User: How does a small helical binder grip a surface where exposed hydrophobic side chains sit among charges and backbone groups that need polar partners? The site belongs to a HEPN domain-containing protein from Sphingobacteriaceae, and the minibinder has 67 residues.

Target: MDYKEYKKASTRHLLTCKYLLNNLETDKNNKNHHLHNIYYLSGYIIETALSYAFFSNLKHKGHVEDSEHYHLGFKTHSFYAKIDYMNKCNNGPDLSALPFIYNKIQDNKITALFNGWSTDLRYFYGDKVRVKDIDQELLSKYLKYVEEFLTLILRRF

Starting binder: MSPAERRRQRRRFLQGVRQFAQEYLAAHGGEDTERARFYRRKLRYIQRAFAQLDREEARHRRRRRHQ

A model of the two together, with the target as the first chain:
Amino acid sequence: MDYKEYKKASTRHLLTCKYLLNNLETDKNNKNHHLHNIYYLSGYIIETALSYAFFSNLKHKGHVEDSEHYHLGFKTHSFYAKIDYMNKCNNGPDLSALPFIYNKIQDNKITALFNGWSTDLRYFYGDKVRVKDIDQELLSKYLKYVEEFLTLILRRF
Amino acid sequence: MSPAERRRQRRRFLQGVRQFAQEYLAAHGGEDTERARFYRRKLRYIQRAFAQLDREEARHRRRRRHQ
Repeated sequence: MDYKEYKKASTRHLLTCKYLLNNLETDKNNKNHHLHNIYYLSGYIIETALSYAFFSNLKHKGHVEDSEHYHLGFKTHSFYAKIDYMNKCNNGPDLSALPFIYNKIQDNKITALFNGWSTDLRYFYGDKVRVKDIDQELLSKYLKYVEEFLTLILRRF
Repeated sequence: MSPAERRRQRRRFLQGVRQFAQEYLAAHGGEDTERARFYRRKLRYIQRAFAQLDREEARHRRRRRHQ
């Protein structure tokens, strides 16, 4: 896979999240299903943006799967596993200005959304996810941070 | 850079990545999370990488003895 596909995926998922968020009132009976899917897709925006930043900064040629960095740092959906690996690489991208990573967010509910994301959201809202009552206002605020995260990465890399 | 120097650099890097994963799993290894599962897979990958480096060094030593 060419690393530019990470950028395409990040952008595509953000577009879908914004569409769903802006159209919740036209499908009120399914609002909570849409909010769940917005949160689920929002994590893929973050994880693909992290991978894009790394492999774009590296100027990786060919398939990312051919890189040892993929196997050691990026063959995962975990935000923190990717961040940990980037911090160990001498030539890793500087992420210090980004939301969630080093910039303190004063809203613990926003921080909980970042920390609580996992691929379990594909099937379950349940016991493994700490966010059980996501409301539109909270998720709208969270998505603004996710959009800022992606925008800053795309501007730098 | 010589092949021997490249192997030494790779060993040092892999040792650092292994140490971090071991420390994480010492604290969190009982968890069934994507992060913990990934670090366990990473350790297996690193073990295979060290074994490959050891085989390369052994082959290089055998070739030198036959020169």

Advisor: It has to cover the greasy parts while replacing the hydrogen bonds that water supplies. Here the binder's two helices face helical stretches of the target around Leu72 and Asp84, plus the loop between them. All structures and outcomes here come from modelling, with no experimental test.

User: The binder's Phe13, in the first helix, rests against target Tyr85 and Cys89. Is F13H harmful or helpful?

Advisor: Very harmful, the prediction says. The variant has no reliable binding pose, so its contacts are unknown. A smaller, more polar ring may cover this patch too poorly for the starting design.

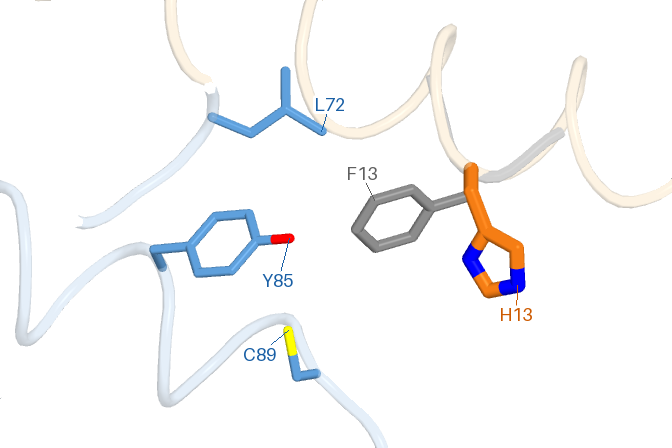
F13H overlaid on the reference pose near target Leu72, Tyr85 and Cys89, with the old side chain gray, the new one orange and target residues blue. Only one of the repeated predictions is pictured each time, with dashes for its possible hydrogen bonds; the description keeps to bonds found in a majority of the models.

User: Glu34, in the binder's second helix, lies against target His77 and hydrogen-bonds to Thr119. Does E34H hurt binding?

Advisor: Yes, predicted binding drops sharply, and no trustworthy pose emerges. Histidine probably cannot replace the carboxylate's charge and hydrogen bonding.

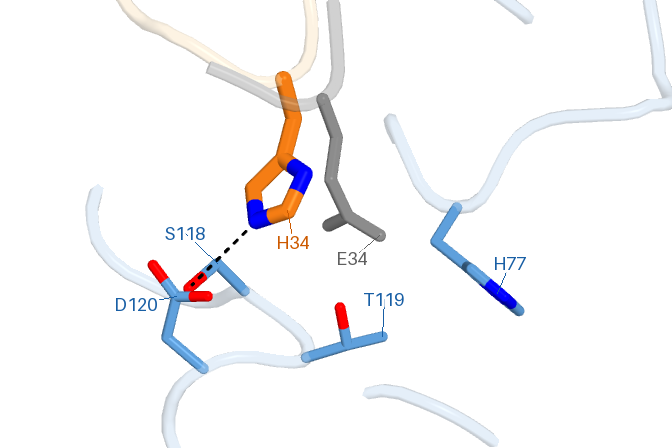
E34H beside target His77, Ser118, Thr119 and Asp120.

User: Binder Arg10 forms a salt bridge with target Glu68. Does R10M bring stronger binding than the reference, the best design so far?

Advisor: No, computed binding weakens. Methionine makes no lasting target contact, likely because it has length but no charge to offer Glu68.

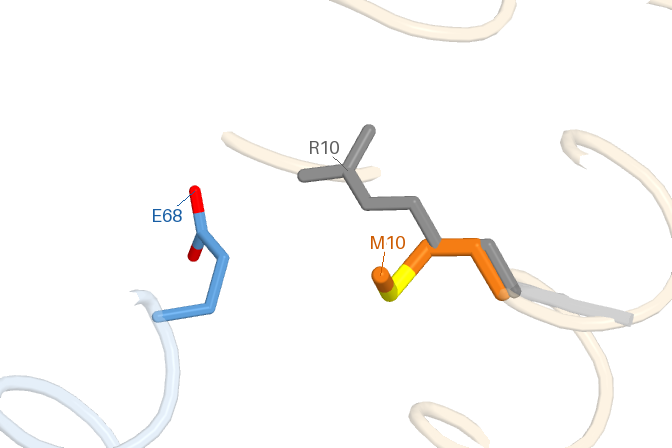
R10M near target Glu68.

User: Real talk, is E34G, at the glutamate touching target His77 and Thr119, bad news?

Advisor: Yes, modelled binding suffers badly, and the pose is uncertain. Glycine removes the side chain and may also loosen the helix.

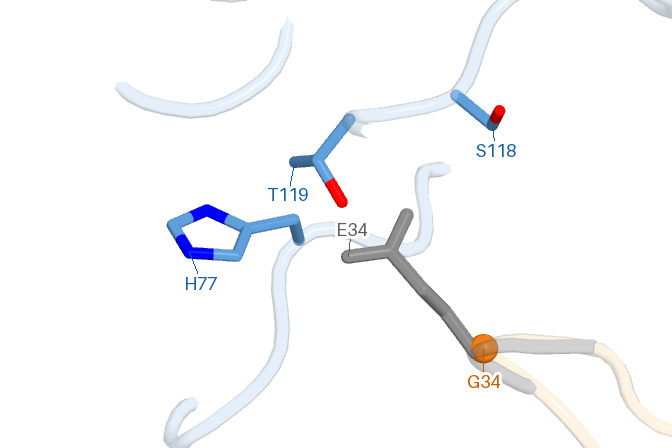
E34G overlaid on the reference pose, with target His77, Ser118 and Thr119.

User: Asp32, in the binder's loop, only grazes target Lys128. Would D32W be worth keeping?

Advisor: Yes, predicted binding improves greatly, and this variant becomes the reference. Tryptophan has no persistent target contact, so the contacts don't explain the gain. An effect on the loop's shape is one possibility.

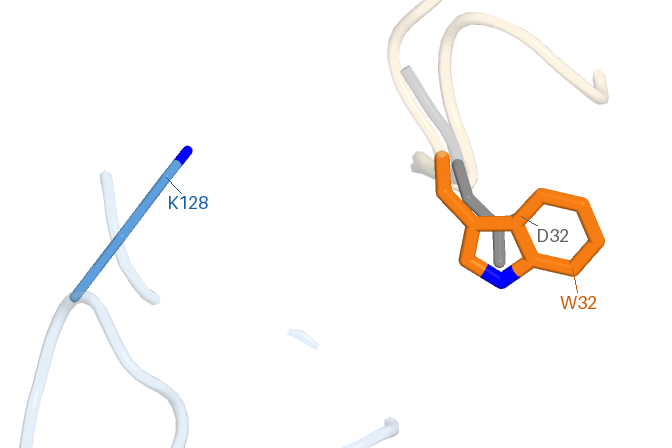
D32W with target Lys128.

User: Arg40, in the binder's second helix, has no regular partner on the target. Would R40K hurt how the binder sticks?

Advisor: No real effect is expected, and the reference stays. Lysine keeps the charge and likewise finds no partner. Binder Phe13 picks up a contact with target Leu72, without evident benefit.

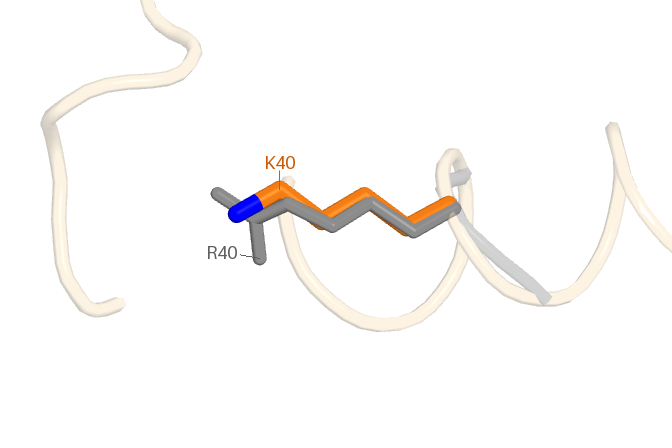
R40K, with no target residue close enough to draw.

User: In the current reference, binder Glu34 hydrogen-bonds to target Thr76. Is E34K harmful or helpful?

Advisor: Apparently very harmful in the model, even though lysine forms a salt bridge with target Asp120. Histidine, glycine and lysine all fare poorly here, suggesting that the carboxylate itself matters.

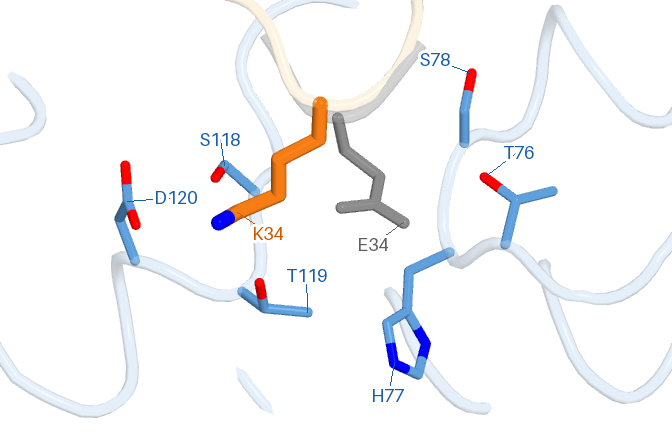
E34K among target Thr76, His77, Thr119 and Asp120.

User: Binder Phe38, in the second helix, nestles against target Leu72, Gly73, Lys75, Thr76 and Ala81. Does F38H hurt binding?

Advisor: Yes, it is predicted to. Histidine hydrogen-bonds to the Leu72 backbone and still meets Gly73, Thr76 and Ala81, but loses the packing against Leu72 and Lys75. Although binder Phe13 gains contact with Leu72, this hollow seems to prefer the larger, nonpolar ring.

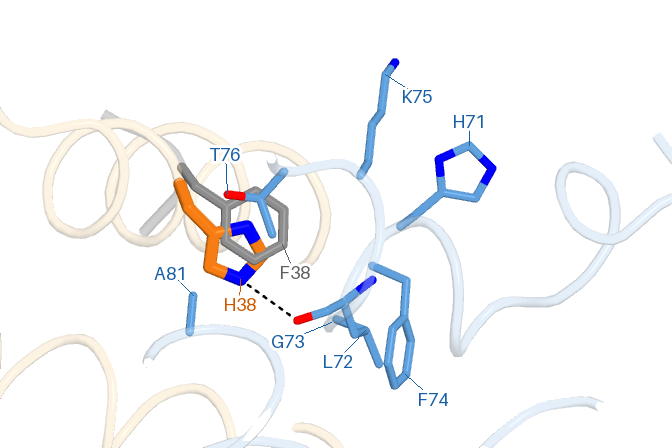
F38H with target Leu72, Gly73, Lys75, Thr76 and Ala81.

User: Farther along that helix, Ile46 leans on target Leu72. Does I46V bind more strongly than the reference?

Advisor: No, modelled binding weakens. Valine, one carbon shorter, hardly reaches Leu72, which probably leaves the hydrophobic packing looser.

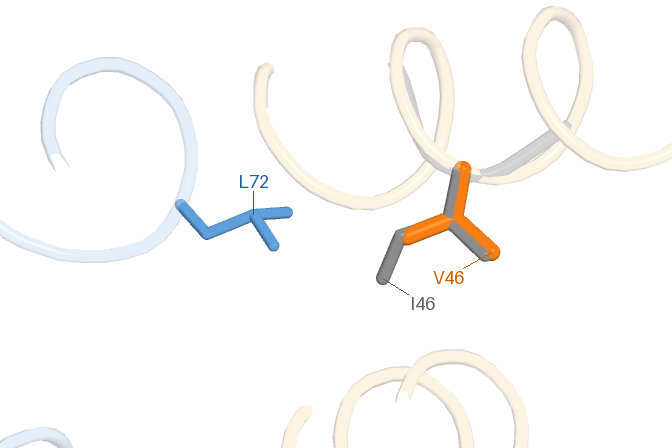
I46V opposite target Leu72.

User: Phe20, in the binder's first helix, lies against target Asp84 and Lys88. Is F20N bad news?

Advisor: No, good news: predicted binding rises, and the new reference carries D32W+F20N. Asparagine keeps the Lys88 contact and hydrogen-bonds to Asp84. A polar amide plausibly suits these charged neighbours better than a phenyl ring.

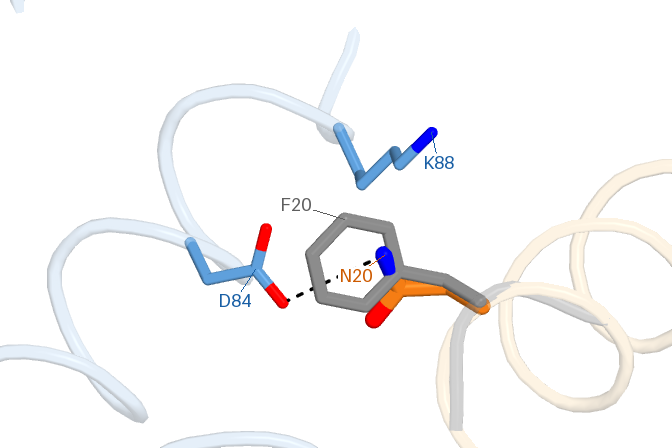
F20N with target Asp84 and Lys88.

User: Binder Tyr45, in the second helix, hydrogen-bonds to target Glu68 and sits against Glu68, His71 and Leu72. Would Y45S be worth adopting?

Advisor: No, computed binding declines steeply, leaving no dependable pose. Serine retains a hydroxyl but presumably lacks both the reach to Glu68 and the ring's broad surface.

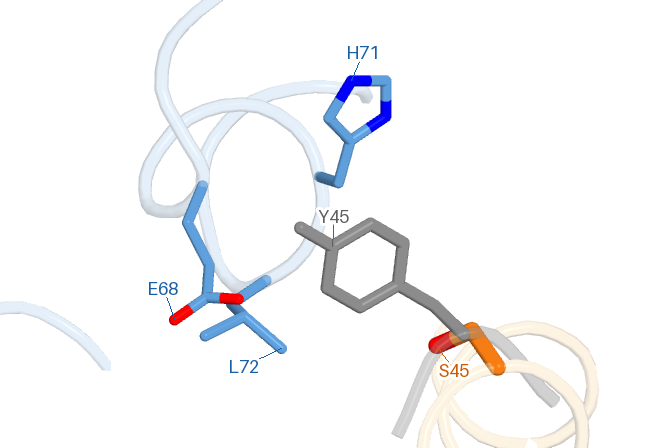
Y45S overlaid on the reference pose, with target Glu68, His71 and Leu72.

User: His60, late in the binder's second helix, makes no sustained target contact. Would H60G hurt binding?

Advisor: No, the model shows little effect, so the reference holds. Glycine makes no contact either, and any loosening of the helix may be too remote to matter.

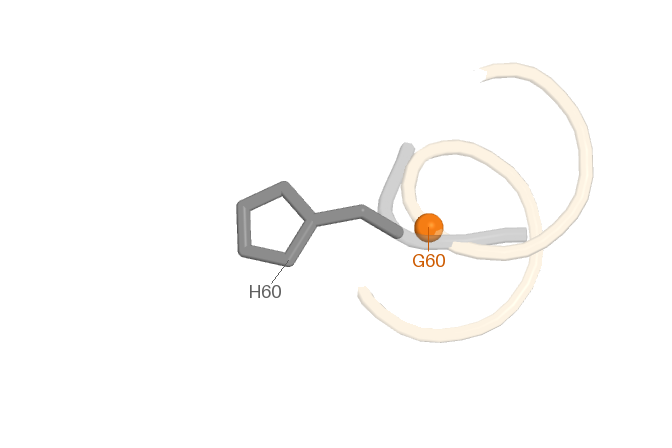
H60G, with no target residue near enough to show.

User: Binder Phe13 still rests on target Tyr85 and Cys89. Is F13H harmful or helpful alongside D32W+F20N?

Advisor: Neither, by prediction, and it is not adopted. Histidine loses Cys89 but both touches and hydrogen-bonds to Tyr85, which binder Val17 now also meets. The same mutation is very damaging in the starting design, so the improved background may tolerate it better, though neither earlier mutation can be singled out.

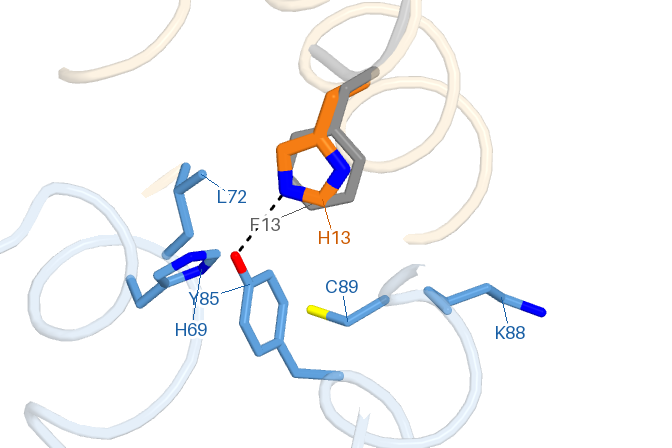
F13H with target Leu72, Tyr85, Lys88 and Cys89.

User: Gln47, in the binder's second helix, has no stable target contact. Does Q47E hurt binding?

Advisor: No, predicted binding is essentially unchanged, and glutamine stays. Glutamate also remains unengaged, so its charge probably matters little.

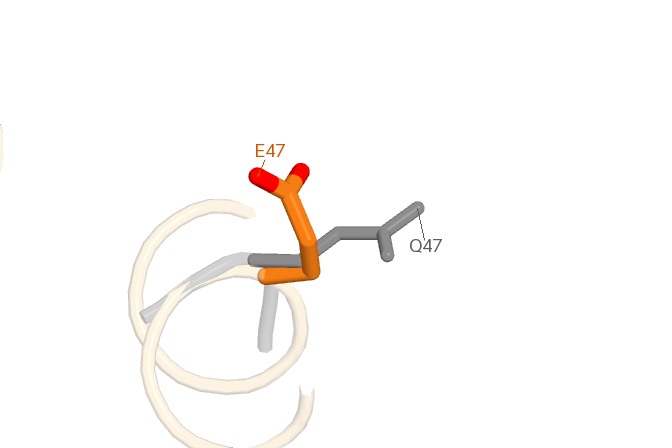
Q47E, with no target residue in drawing range.

User: Binder Arg35, early in that helix, lies along target Ser78, Tyr80 and Ala81 and forms a salt bridge with Asp84. Does R35L give stronger binding?

Advisor: No, computed binding weakens. Leucine keeps Tyr80 and Ala81 but gives up Ser78 and the salt bridge. Binder Tyr24 gains contact with Tyr80, while binder Tyr39 loses Ala81. Leucine likely mimics arginine's nonpolar stem but cannot replace its charged tip.

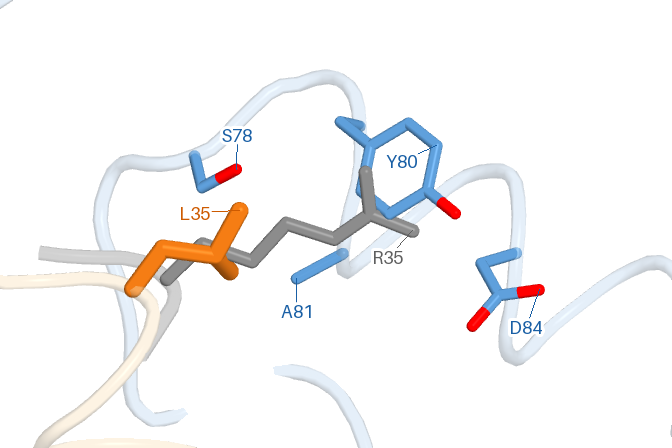
R35L with target Ser78, Tyr80, Ala81 and Asp84.

User: Glu57, far along the binder's second helix, holds no target contact. Is E57D bad news?

Advisor: No, the prediction is neutral, and the reference stands. Aspartate keeps the charge and also stays clear of the target, so its shortness seems unimportant.

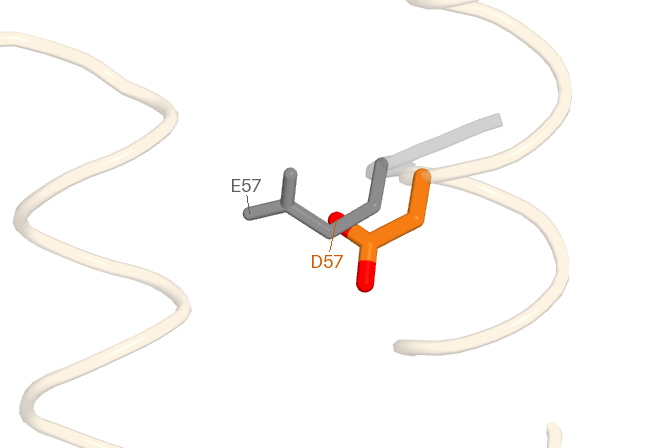
E57D, with no target residue nearby to draw.

User: Which design comes out best overall?

Advisor: The D32W+F20N variant, which has a confidently modelled interface and far better predicted binding than the start.

Final binder: MSPAERRRQRRRFLQGVRQNAQEYLAAHGGEWTERARFYRRKLRYIQRAFAQLDREEARHRRRRRHQ

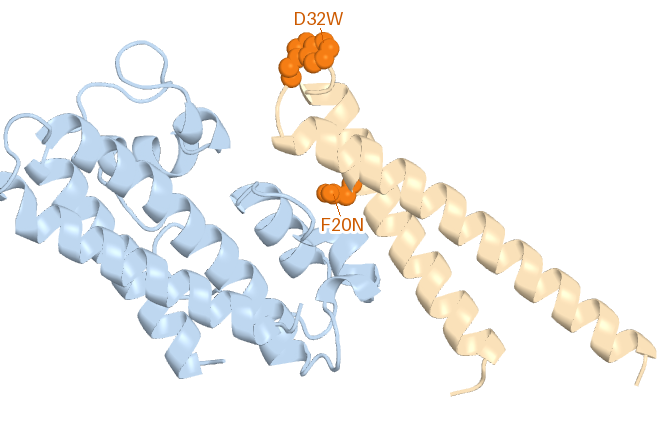
The whole final complex, target pale blue and binder pale orange, with the side chains changed by D32W+F20N as orange spheres.

User: What does this target want from a binder?

Advisor: The predictions favor full hydrophobic cover around target Leu72: a nonpolar ring at binder position 38, tyrosine at 45 and isoleucine's reach at 46. Around that core they favor matched polar partners: Arg10 for target Glu68, Arg35 and Asn20 for target Asp84, and Glu34 for target Thr76. Binder Leu14, Tyr39, Arg41 and Lys42 also touch the target, but no variant probes them.

Tryptophan is favored at binder position 32, for unclear reasons. Phenylalanine is the safer ring at 13, since histidine is tolerated only in the improved background, while 40, 47, 57 and 60 accept the substitutions tried. The predictions argue against shrinking the side chains around Leu72, making Arg10 or Arg35 nonpolar, or giving up the acid at 34, even in exchange for a new salt bridge.